Client: The target is a Bacillus protein with a TetR-type regulator C-terminal domain: MVHRTTFYKHFEDKDALLAFGFEKYQEEASTIPLLDRLSKPFQVMEQFLHQKEISEIFESQIDDEQFSKFVHSHTREMKKQENQELNRICKSHTLPDELIIEFYSGVITTLSAWWFQKKKSVSAEEMDRYFQQMID

The starting nanobody is: EVQLAESGGGLVEPGGSLRLSCAASGRTISTYRMGWGRQAPGKQRELVATISTSGSTEYVDSVKGRFTISRDNAKNTVYLQMNSLKPEDTAVYYCNAALKVLLRDVPDSWGQGTQVTVSS

In silico complex, binder last:
């Protein structure tokens, strides 16, 4: 069952709702140390998903192509900013930054979609463990 | 960042055993590759045992079969069981934490060390 109708009563349109949700996510994520954001993306996401507005957006839009493109685009921008922050901490390496950003953005969005399609049947901690094993 | 505190070192006779502990604080170690290094007098520090986030272990040849690294993520602690100790194992032992993010290695964190002395 989709609960979009109740939530939309507080917003002018779908695009405004998505922008609001992403803005709130960015605000909350920015309070978390960089290395936690990068190493535990699903636990960070879970802290944020306790908000009803955001949870309803994800549940109602999980199969929507426009939503998926929006999420991927914004995830890419977040990873770009995080990579720039990380450059101050880590030695450079031979892989192009653009490729790293695309790889991580794709992995995070793909795993997120899978997680929601499975009704979050595994914990955020387990998702982070899976993520780390895939990139280890 | 992650802070590492070693304990369990001491004086032991050849053939004896010791168990080192590394208590981590500041961050949870579940996403870190953990390890033990040692530095003998006059020598460079060397990693001797590592354990991945999934529990896979690696050892240098000189300790393989005698040392066992383990981790307890719930207690935020890493252990080194050292059996059949030899005088050559005498060193300061350091806990190590390594993190990879965005396919890049963050500079390692090291503890203050604990002395292990193996002598008759």
């Amino acid at each position: 069952m989709v609960h979009r109708t109740t939530f939309y009563k507080h917003f002018e349109d779908k695009d405004a709702l998505l922008a609001f949700g992403f803005e709130k996510y960015q605000e909350e994520a920015s309070t978390i140390p960089l290395l936690d954001r990068l190493s535990k993306p699903f636990q960070v996401m879970e802290q944020f998903l306790h908000q009803k507005e955001i949870s309803e957006i994800f549940e109602s839009q999980i199969d929507d192509e426009q939503f998926s493109k929006f999420v991927h685009s914004h995830t890419r921008e977040m990873k770009k900013q995080e990579n720039q922050e990380l450059n101050r901490i880590c030695k450079s390496h031979t892989l192009p930054d653009e490729l790293i950003i695309e790889f991580y953005s794709g992995v995070i969005t793909t795993l997120s979609a899978w997680w929601f399609q499975k009704k979050k049947s595994v914990s955020a901690e387990e998702m982070d463990r899976y993520f780390q094993q895939m990139i280890d | 960042e992650v802070q590492l505190a070693e304990s369990g070192g001491g004086l032991v006779e050849p053939g004896g055993s010791l168990r080192l502990s590394c208590a981590a604080s500041g961050r949870t170690i579940s996403t870190y590759r953990m390890g033990w290094g040692r530095q003998a007098p006059g020598k460079q520090r060397e990693l001797v045992a590592t354990i991945s986030t999934s529990g896979s272990t690696e050892y240098v040849d000189s300790v393989k079969g005698r040392f066992t690294i383990s981790r307890d993520n719930a207690k935020n602690t890493v252990y080194l069981q050292m059996n059949s100790l030899k005088p050559e194992d005498t060193a300061v032992y350091y806990c190590n934490a390594a993190l990879k993010v965005l396919l890049r290695d963050v500079p390692d964190s090291w503890g203050q060390g604990t002395q292990v002395t193996v002598s008759s």

How does it sit?

Consultant: All structures and binding effects here are computed, not measured. Numbering runs sequentially along each chain. The nanobody's CDR3 lies across target helices around Leu38, Leu86 and Tyr104. In CDR1, Arg27 and Arg33 form salt bridges with the target's Asp36 and Asp136, and CDR2 also reaches Asp136.

Client: Each mutation is in the nanobody's working design, initially the starting one; the partners I name are the target's. In CDR3, Leu102 packs against Leu38, Leu86, Ile100 and Tyr104, and Pro107 against Ile89. Is leucine 102 to valine with proline 107 to valine bad news?

Consultant: Yes, predicted binding suffers badly, and no reliable pose emerges. Valine may be too short for that hydrophobic patch, though either mutation could be responsible.

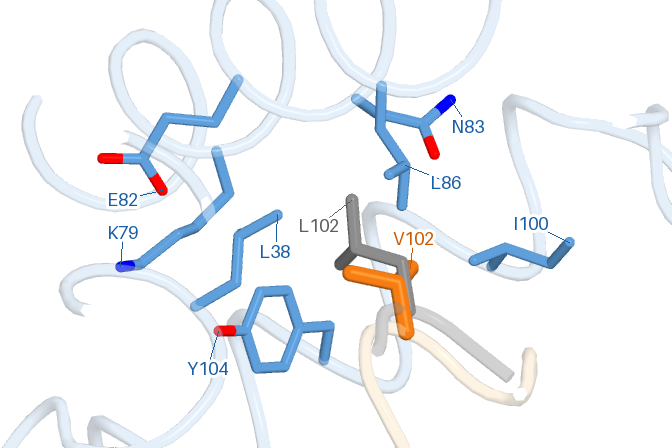
Leucine 102 to valine near target Leu38, Leu86 and Tyr104, with the old side chain gray, the new orange and target residues blue. In every panel, a dashed line is a polar contact in that particular model; a bond that most other predictions lack is treated as absent in the text.

Client: CDR3's Arg104 hydrogen-bonds to Asn83 and Asn87. Assess whether arginine 104 to histidine, with proline 107 to alanine, damages binding.

Consultant: It does, severely, in the prediction. The placement is uncertain, but histidine probably lacks the reach for both asparagines.

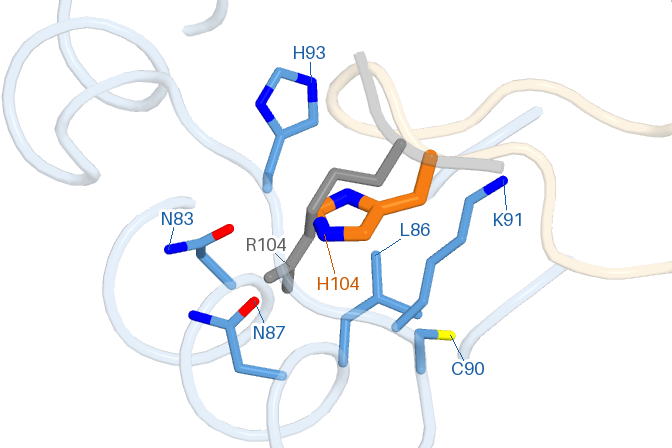
Arginine 104 to histidine near target Asn83, Asn87 and His93.

Client: CDR1's Thr31 touches Ser39, Lys40 and Gln132. Verdict on threonine 31 to leucine, with leucine 102 to isoleucine at the hydrophobic patch?

Consultant: Predicted detrimental, with no dependable pose. Isoleucine branches nearer the backbone and may fit the patch poorly, but position 31 changes too.

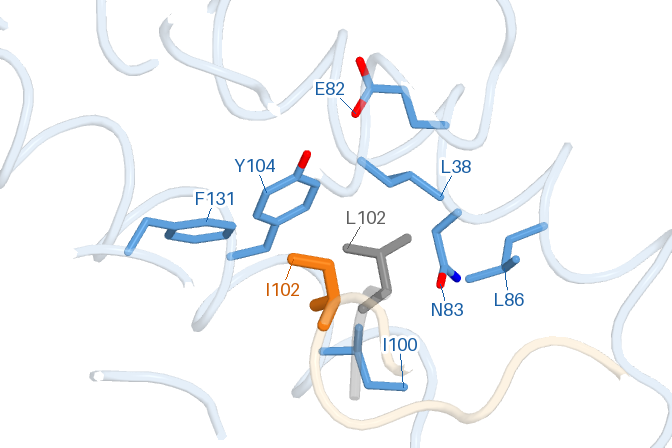
Leucine 102 to isoleucine near target Leu38, Leu86 and Ile100.

Client: CDR3's Leu103 rests on Phe103 and Tyr104. Is leucine 103 to isoleucine, with arginine 104 to lysine and proline 107 to valine, bad news?

Consultant: Yes, modelled binding suffers and the pose is unresolved. Lysine keeps the charge but lacks arginine's forked hydrogen-bonding tip, which may contribute.

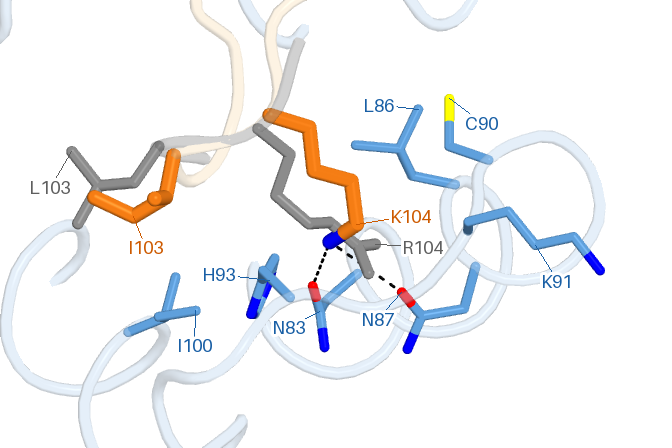
Arginine 104 to lysine and leucine 103 to isoleucine near target Asn83, Asn87 and Ile100.

Client: CDR2's Thr53 hydrogen-bonds to Asp136. Assess whether threonine 53 to asparagine, with threonine 31 to isoleucine, damages binding.

Consultant: It doesn't; predicted binding is about stable. Ile31 keeps threonine's partners, while Asn53 loses the bond and only grazes the target, suggesting that bond is dispensable. The working design stays.

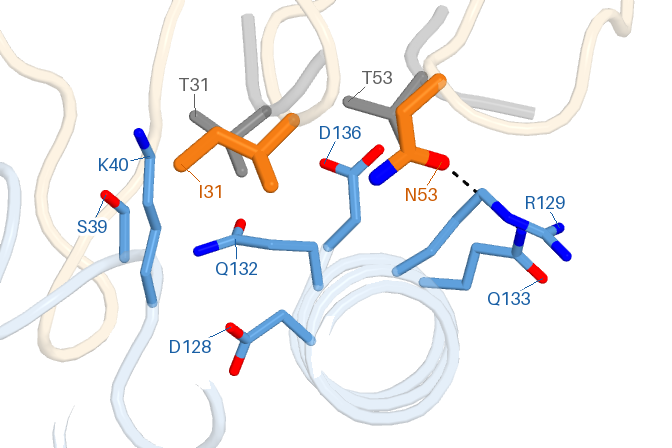
Threonine 31 to isoleucine and threonine 53 to asparagine near target Lys40, Gln132 and Asp136.

Client: CDR3's Val101 nestles against Leu38, Ser39 and Leu86. Verdict on valine 101 to leucine with threonine 31 to isoleucine?

Consultant: Detrimental, as computed, without a trustworthy pose. Ile31 was tolerated in the previous mutant, so I suspect leucine crowds a snug site.

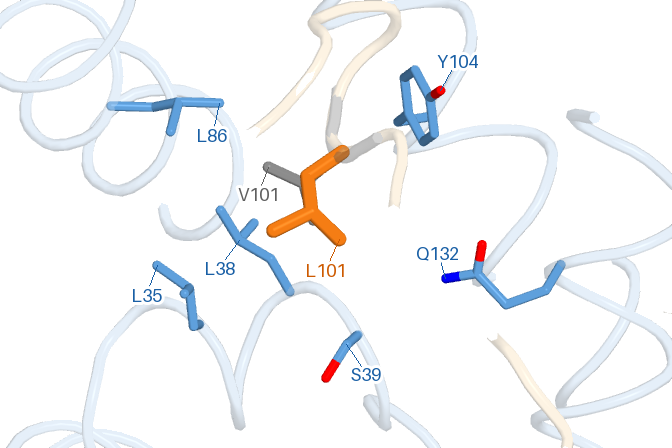
Valine 101 to leucine near target Leu38, Ser39 and Leu86.

Client: Is threonine 31 to glycine with proline 107 to glycine, removing side chains beside Lys40 and Ile89, bad news?

Consultant: Yes, binding is expected to suffer, and no clear pose appears. Glycines offer little packing and may loosen both loops.

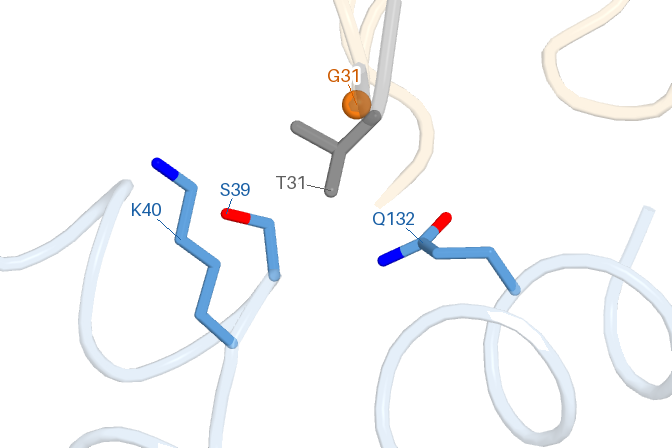
Threonine 31 to glycine near target Ser39, Lys40 and Gln132.

Client: Assess whether arginine 104 to tyrosine at the two asparagines, with threonine 53 to asparagine beside Asp136, damages binding.

Consultant: It does; predicted binding falls sharply, leaving the placement doubtful. Asn53 appeared in a neutral mutant, so suspicion falls on a rigid ring replacing arginine's hydrogen bonds.

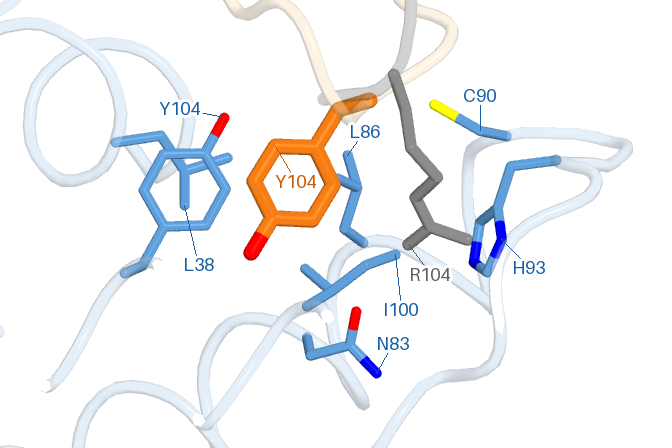
Arginine 104 to tyrosine near target Asn83, Leu86 and His93.

Client: CDR2's Ser52 just brushes Asp136, Thr53's partner. Verdict on serine 52 to asparagine with threonine 53 to valine?

Consultant: Predicted beneficial, and this becomes the working design. Asn52 still only brushes Asp136, but Val53 packs against Arg129, Gln132 and Gln133, and Thr31 gains Asp128. Covering those side chains' carbon stems plausibly outweighs an exposed hydrogen bond.

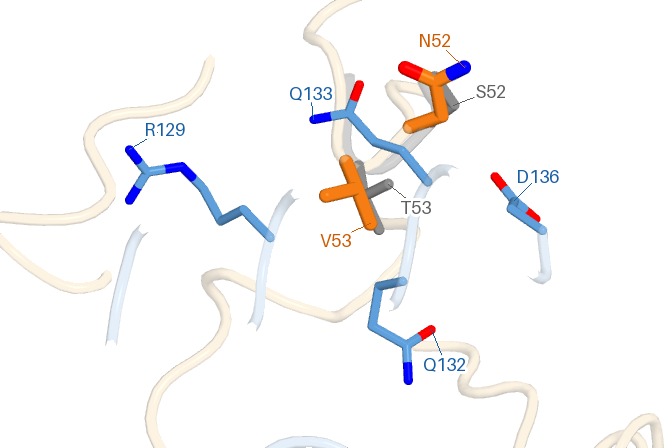
Threonine 53 to valine and serine 52 to asparagine near target Arg129, Gln133 and Asp136.

Client: CDR3's Lys100 skims Gln132 and Ile135, and Leu103 leans on Tyr104. Is lysine 100 to tyrosine with leucine 103 to glutamine bad news?

Consultant: No, good news: predicted binding rises, and both carry forward. Tyr100 packs on Ile135. Gln103 reaches Leu95 and Ile100 and adds a hydrogen bond to the target's Tyr104, although Leu102 loses its backbone bond there. Glutamine seems to suit a partly polar site, but either mutation could drive the gain.

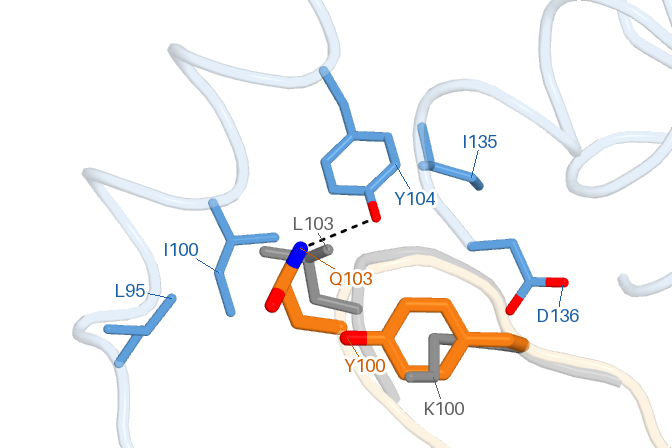
Leucine 103 to glutamine and lysine 100 to tyrosine near target Leu95, Tyr104 and Ile135.

Client: Val101 touches Leu38 and Ser39, and CDR3's Val106 touches Leu35. Assess whether valine 101 to phenylalanine with valine 106 to tyrosine damages binding.

Consultant: It does, heavily, by prediction, and no convincing pose remains. The rings may be too bulky, echoing leucine at 101.

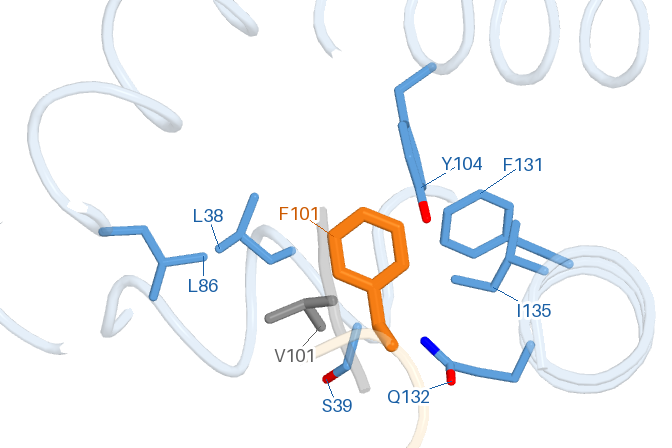
Valine 101 to phenylalanine, overlaid on the earlier design's pose, near target Leu38, Ser39 and Leu86.

Client: CDR2's Ser54 touches Gln133, and Arg104 now also bonds to Cys90's backbone. Verdict on serine 54 to leucine, arginine 104 to threonine and valine 106 to threonine?

Consultant: Strongly detrimental in the model, with the pose unsettled. Threonine is probably too short for arginine's bonds, and at 106 it makes a hydrophobic contact more polar.

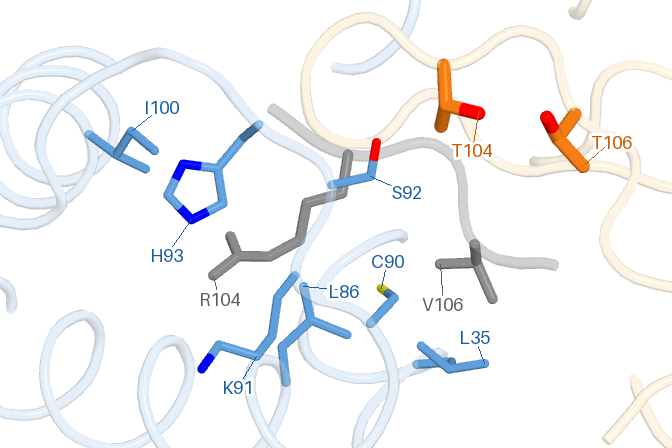
Arginine 104 and valine 106 to threonine, overlaid on the earlier design's pose, near target Leu35, Leu86 and Cys90.

Client: CDR1's Thr28 hydrogen-bonds to Lys40, and Thr31 touches Asp128 and Gln132. Is threonine 28 to lysine, threonine 31 to asparagine and arginine 104 to tyrosine bad news?

Consultant: Yes, predicted binding suffers greatly, with no firm placement. Arginine's bonds are again at stake, and Lys28 might repel the target's Lys40.

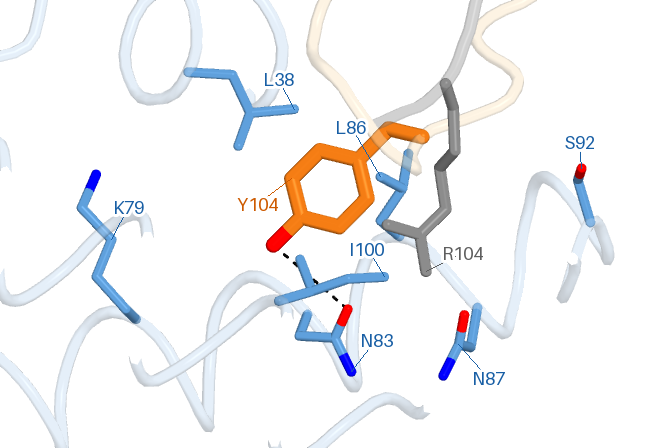
Arginine 104 to tyrosine near target Asn83, Leu86 and Asn87.

Client: Pro107 now only grazes Cys90. Assess whether proline 107 to isoleucine, with threonine 31 to isoleucine beside Asp128 and Gln132, damages binding.

Consultant: It doesn't; modelled binding improves, giving a new working design. Ile31 packs against Ser39, Lys40 and Gln132, while Ile107 makes no lasting contact. Since Ile31 also appeared in neutral and weaker mutants, the contacts don't fully explain this.

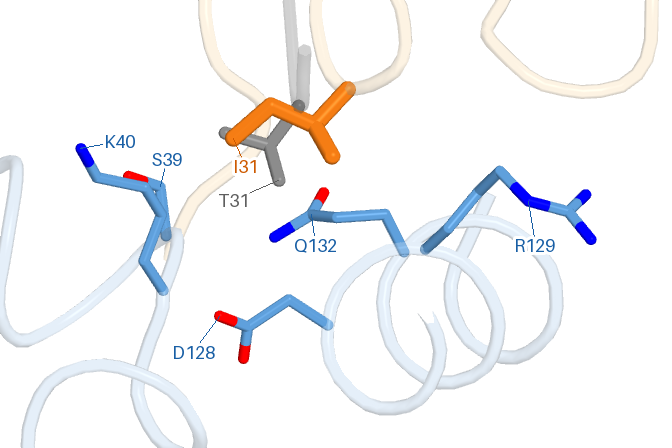
Threonine 31 to isoleucine near target Ser39, Lys40 and Gln132.

Client: Ser54 now hydrogen-bonds to Asp136, neighboring Gly55 has no steady partner, and CDR3's Asp105 barely meets Cys90. Verdict on serine 54 to glycine, glycine 55 to arginine and aspartate 105 to tyrosine?

Consultant: Predicted beneficial, so all three are kept. Tyr105 packs on Asp136 and hydrogen-bonds to it, while Tyr100 gains Asp136 and a backbone bond to Gln132. Gly54 and Arg55 make little or no contact, and Arg33 and Asn52 let go of Asp136. The tyrosines may hold that aspartate better, though no mutation is isolated.

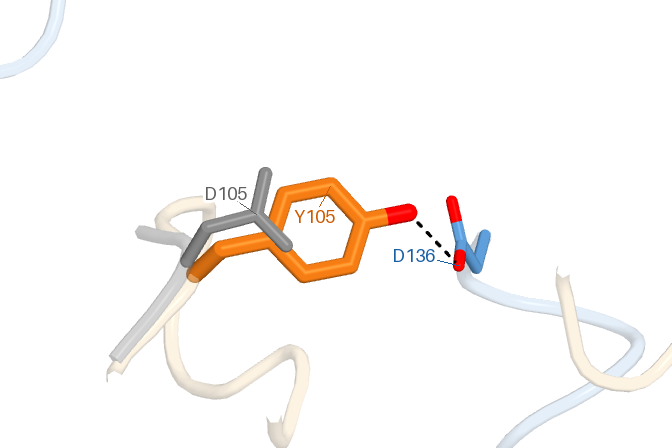
Aspartate 105 to tyrosine beside target Asp136.

Client: Both tyrosines touch Asp136. Is tyrosine 100 to lysine with tyrosine 105 to glycine bad news?

Consultant: Yes, computed binding drops steeply and the pose becomes unreliable. Losing both rings probably strips the packing around Ile135 and Asp136.

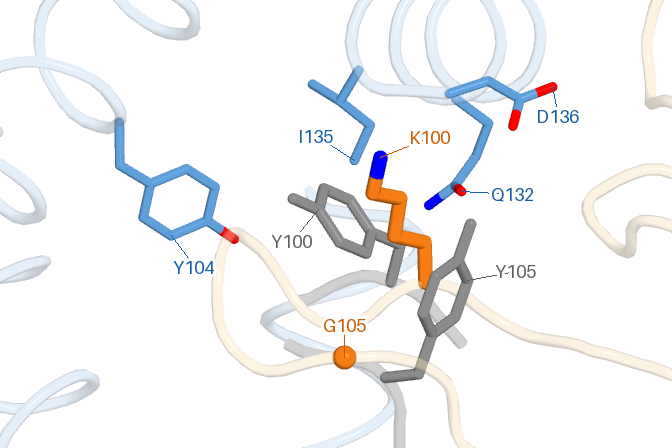
Tyrosine 100 to lysine and tyrosine 105 to glycine near target Gln132, Ile135 and Asp136.

Client: Ile31 now spans Ser39, Lys40, Asp128, Arg129 and Gln132. Assess whether isoleucine 31 to valine, with tyrosine 100 to leucine over Ile135, damages binding.

Consultant: It does; predicted binding suffers. Leu100 keeps tyrosine's partners, but Val31 misses Ser39 and Arg129, and Tyr105 stops packing on Asp136, although Asn52 regains it. The smaller side chains likely fill the interface less well.

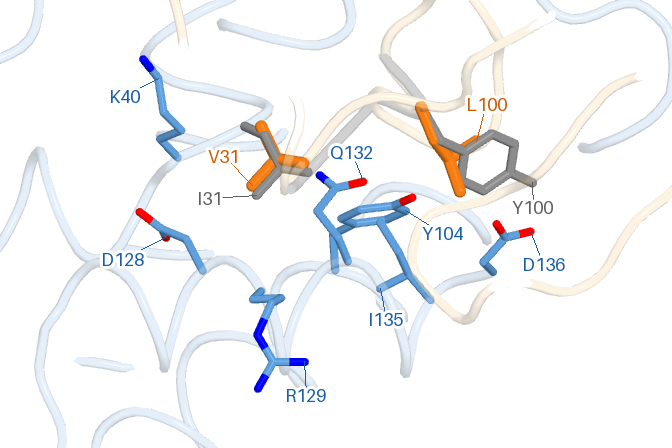
Isoleucine 31 to valine and tyrosine 100 to leucine near target Lys40, Gln132 and Ile135.

Client: Verdict on isoleucine 31 to arginine beside Lys40, with tyrosine 105 to serine at Asp136?

Consultant: Predicted strongly detrimental. Arg31 hydrogen-bonds to Ser39 but brings its positive charge close to Lys40, and Ser105 loses hold of the target. Repulsion and lost packing probably outweigh Arg33's restored salt bridge.

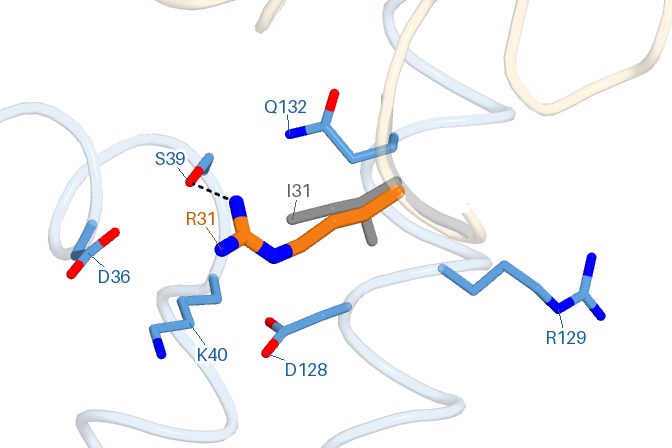
Isoleucine 31 to arginine near target Ser39, Lys40 and Gln132.

Client: Which design is best overall?

Consultant: The working design, with Ile31, Asn52, Val53, Gly54, Arg55, Tyr100, Gln103, Tyr105 and Ile107. It is predicted to bind far better than the start, with a confidently modelled interface: EVQLAESGGGLVEPGGSLRLSCAASGRTISIYRMGWGRQAPGKQRELVATINVGRSTEYVDSVKGRFTISRDNAKNTVYLQMNSLKPEDTAVYYCNAALYVLQRYVIDSWGQGTQVTVSS

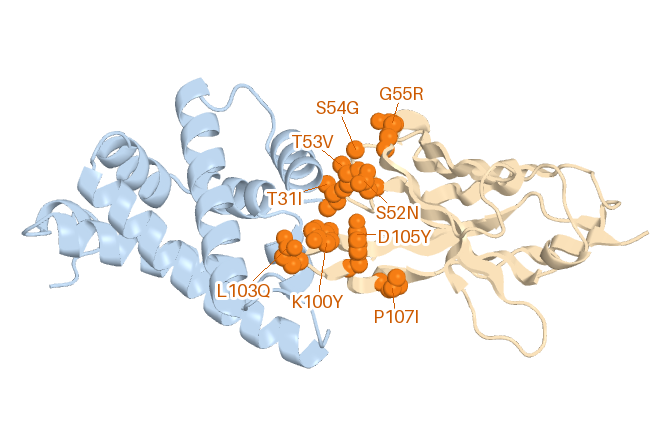
The final complex, target pale blue and nanobody pale orange, with side chains that differ from the start as orange spheres.

Client: What does this target want from a binder?

Consultant: The predictions favor a closely fitted CDR3: compact Val101 and longer Leu102 against the target's Leu38 and Leu86, Gln103 bonding to its Tyr104, Arg104 reaching its Asn83 and Asn87, and Val106 against its Leu35. They also favor tyrosines at binder positions 100 and 105 around the target's Ile135 and Asp136, with branched, hydrophobic Ile31 and Val53 near its Gln132.

Because the mutations came in groups, the cautions are inferences. The predictions argue against replacing the binder's Arg104, enlarging its Val101, reshaping its Leu102, shrinking its two tyrosines, or adding positive charge beside the target's Lys40.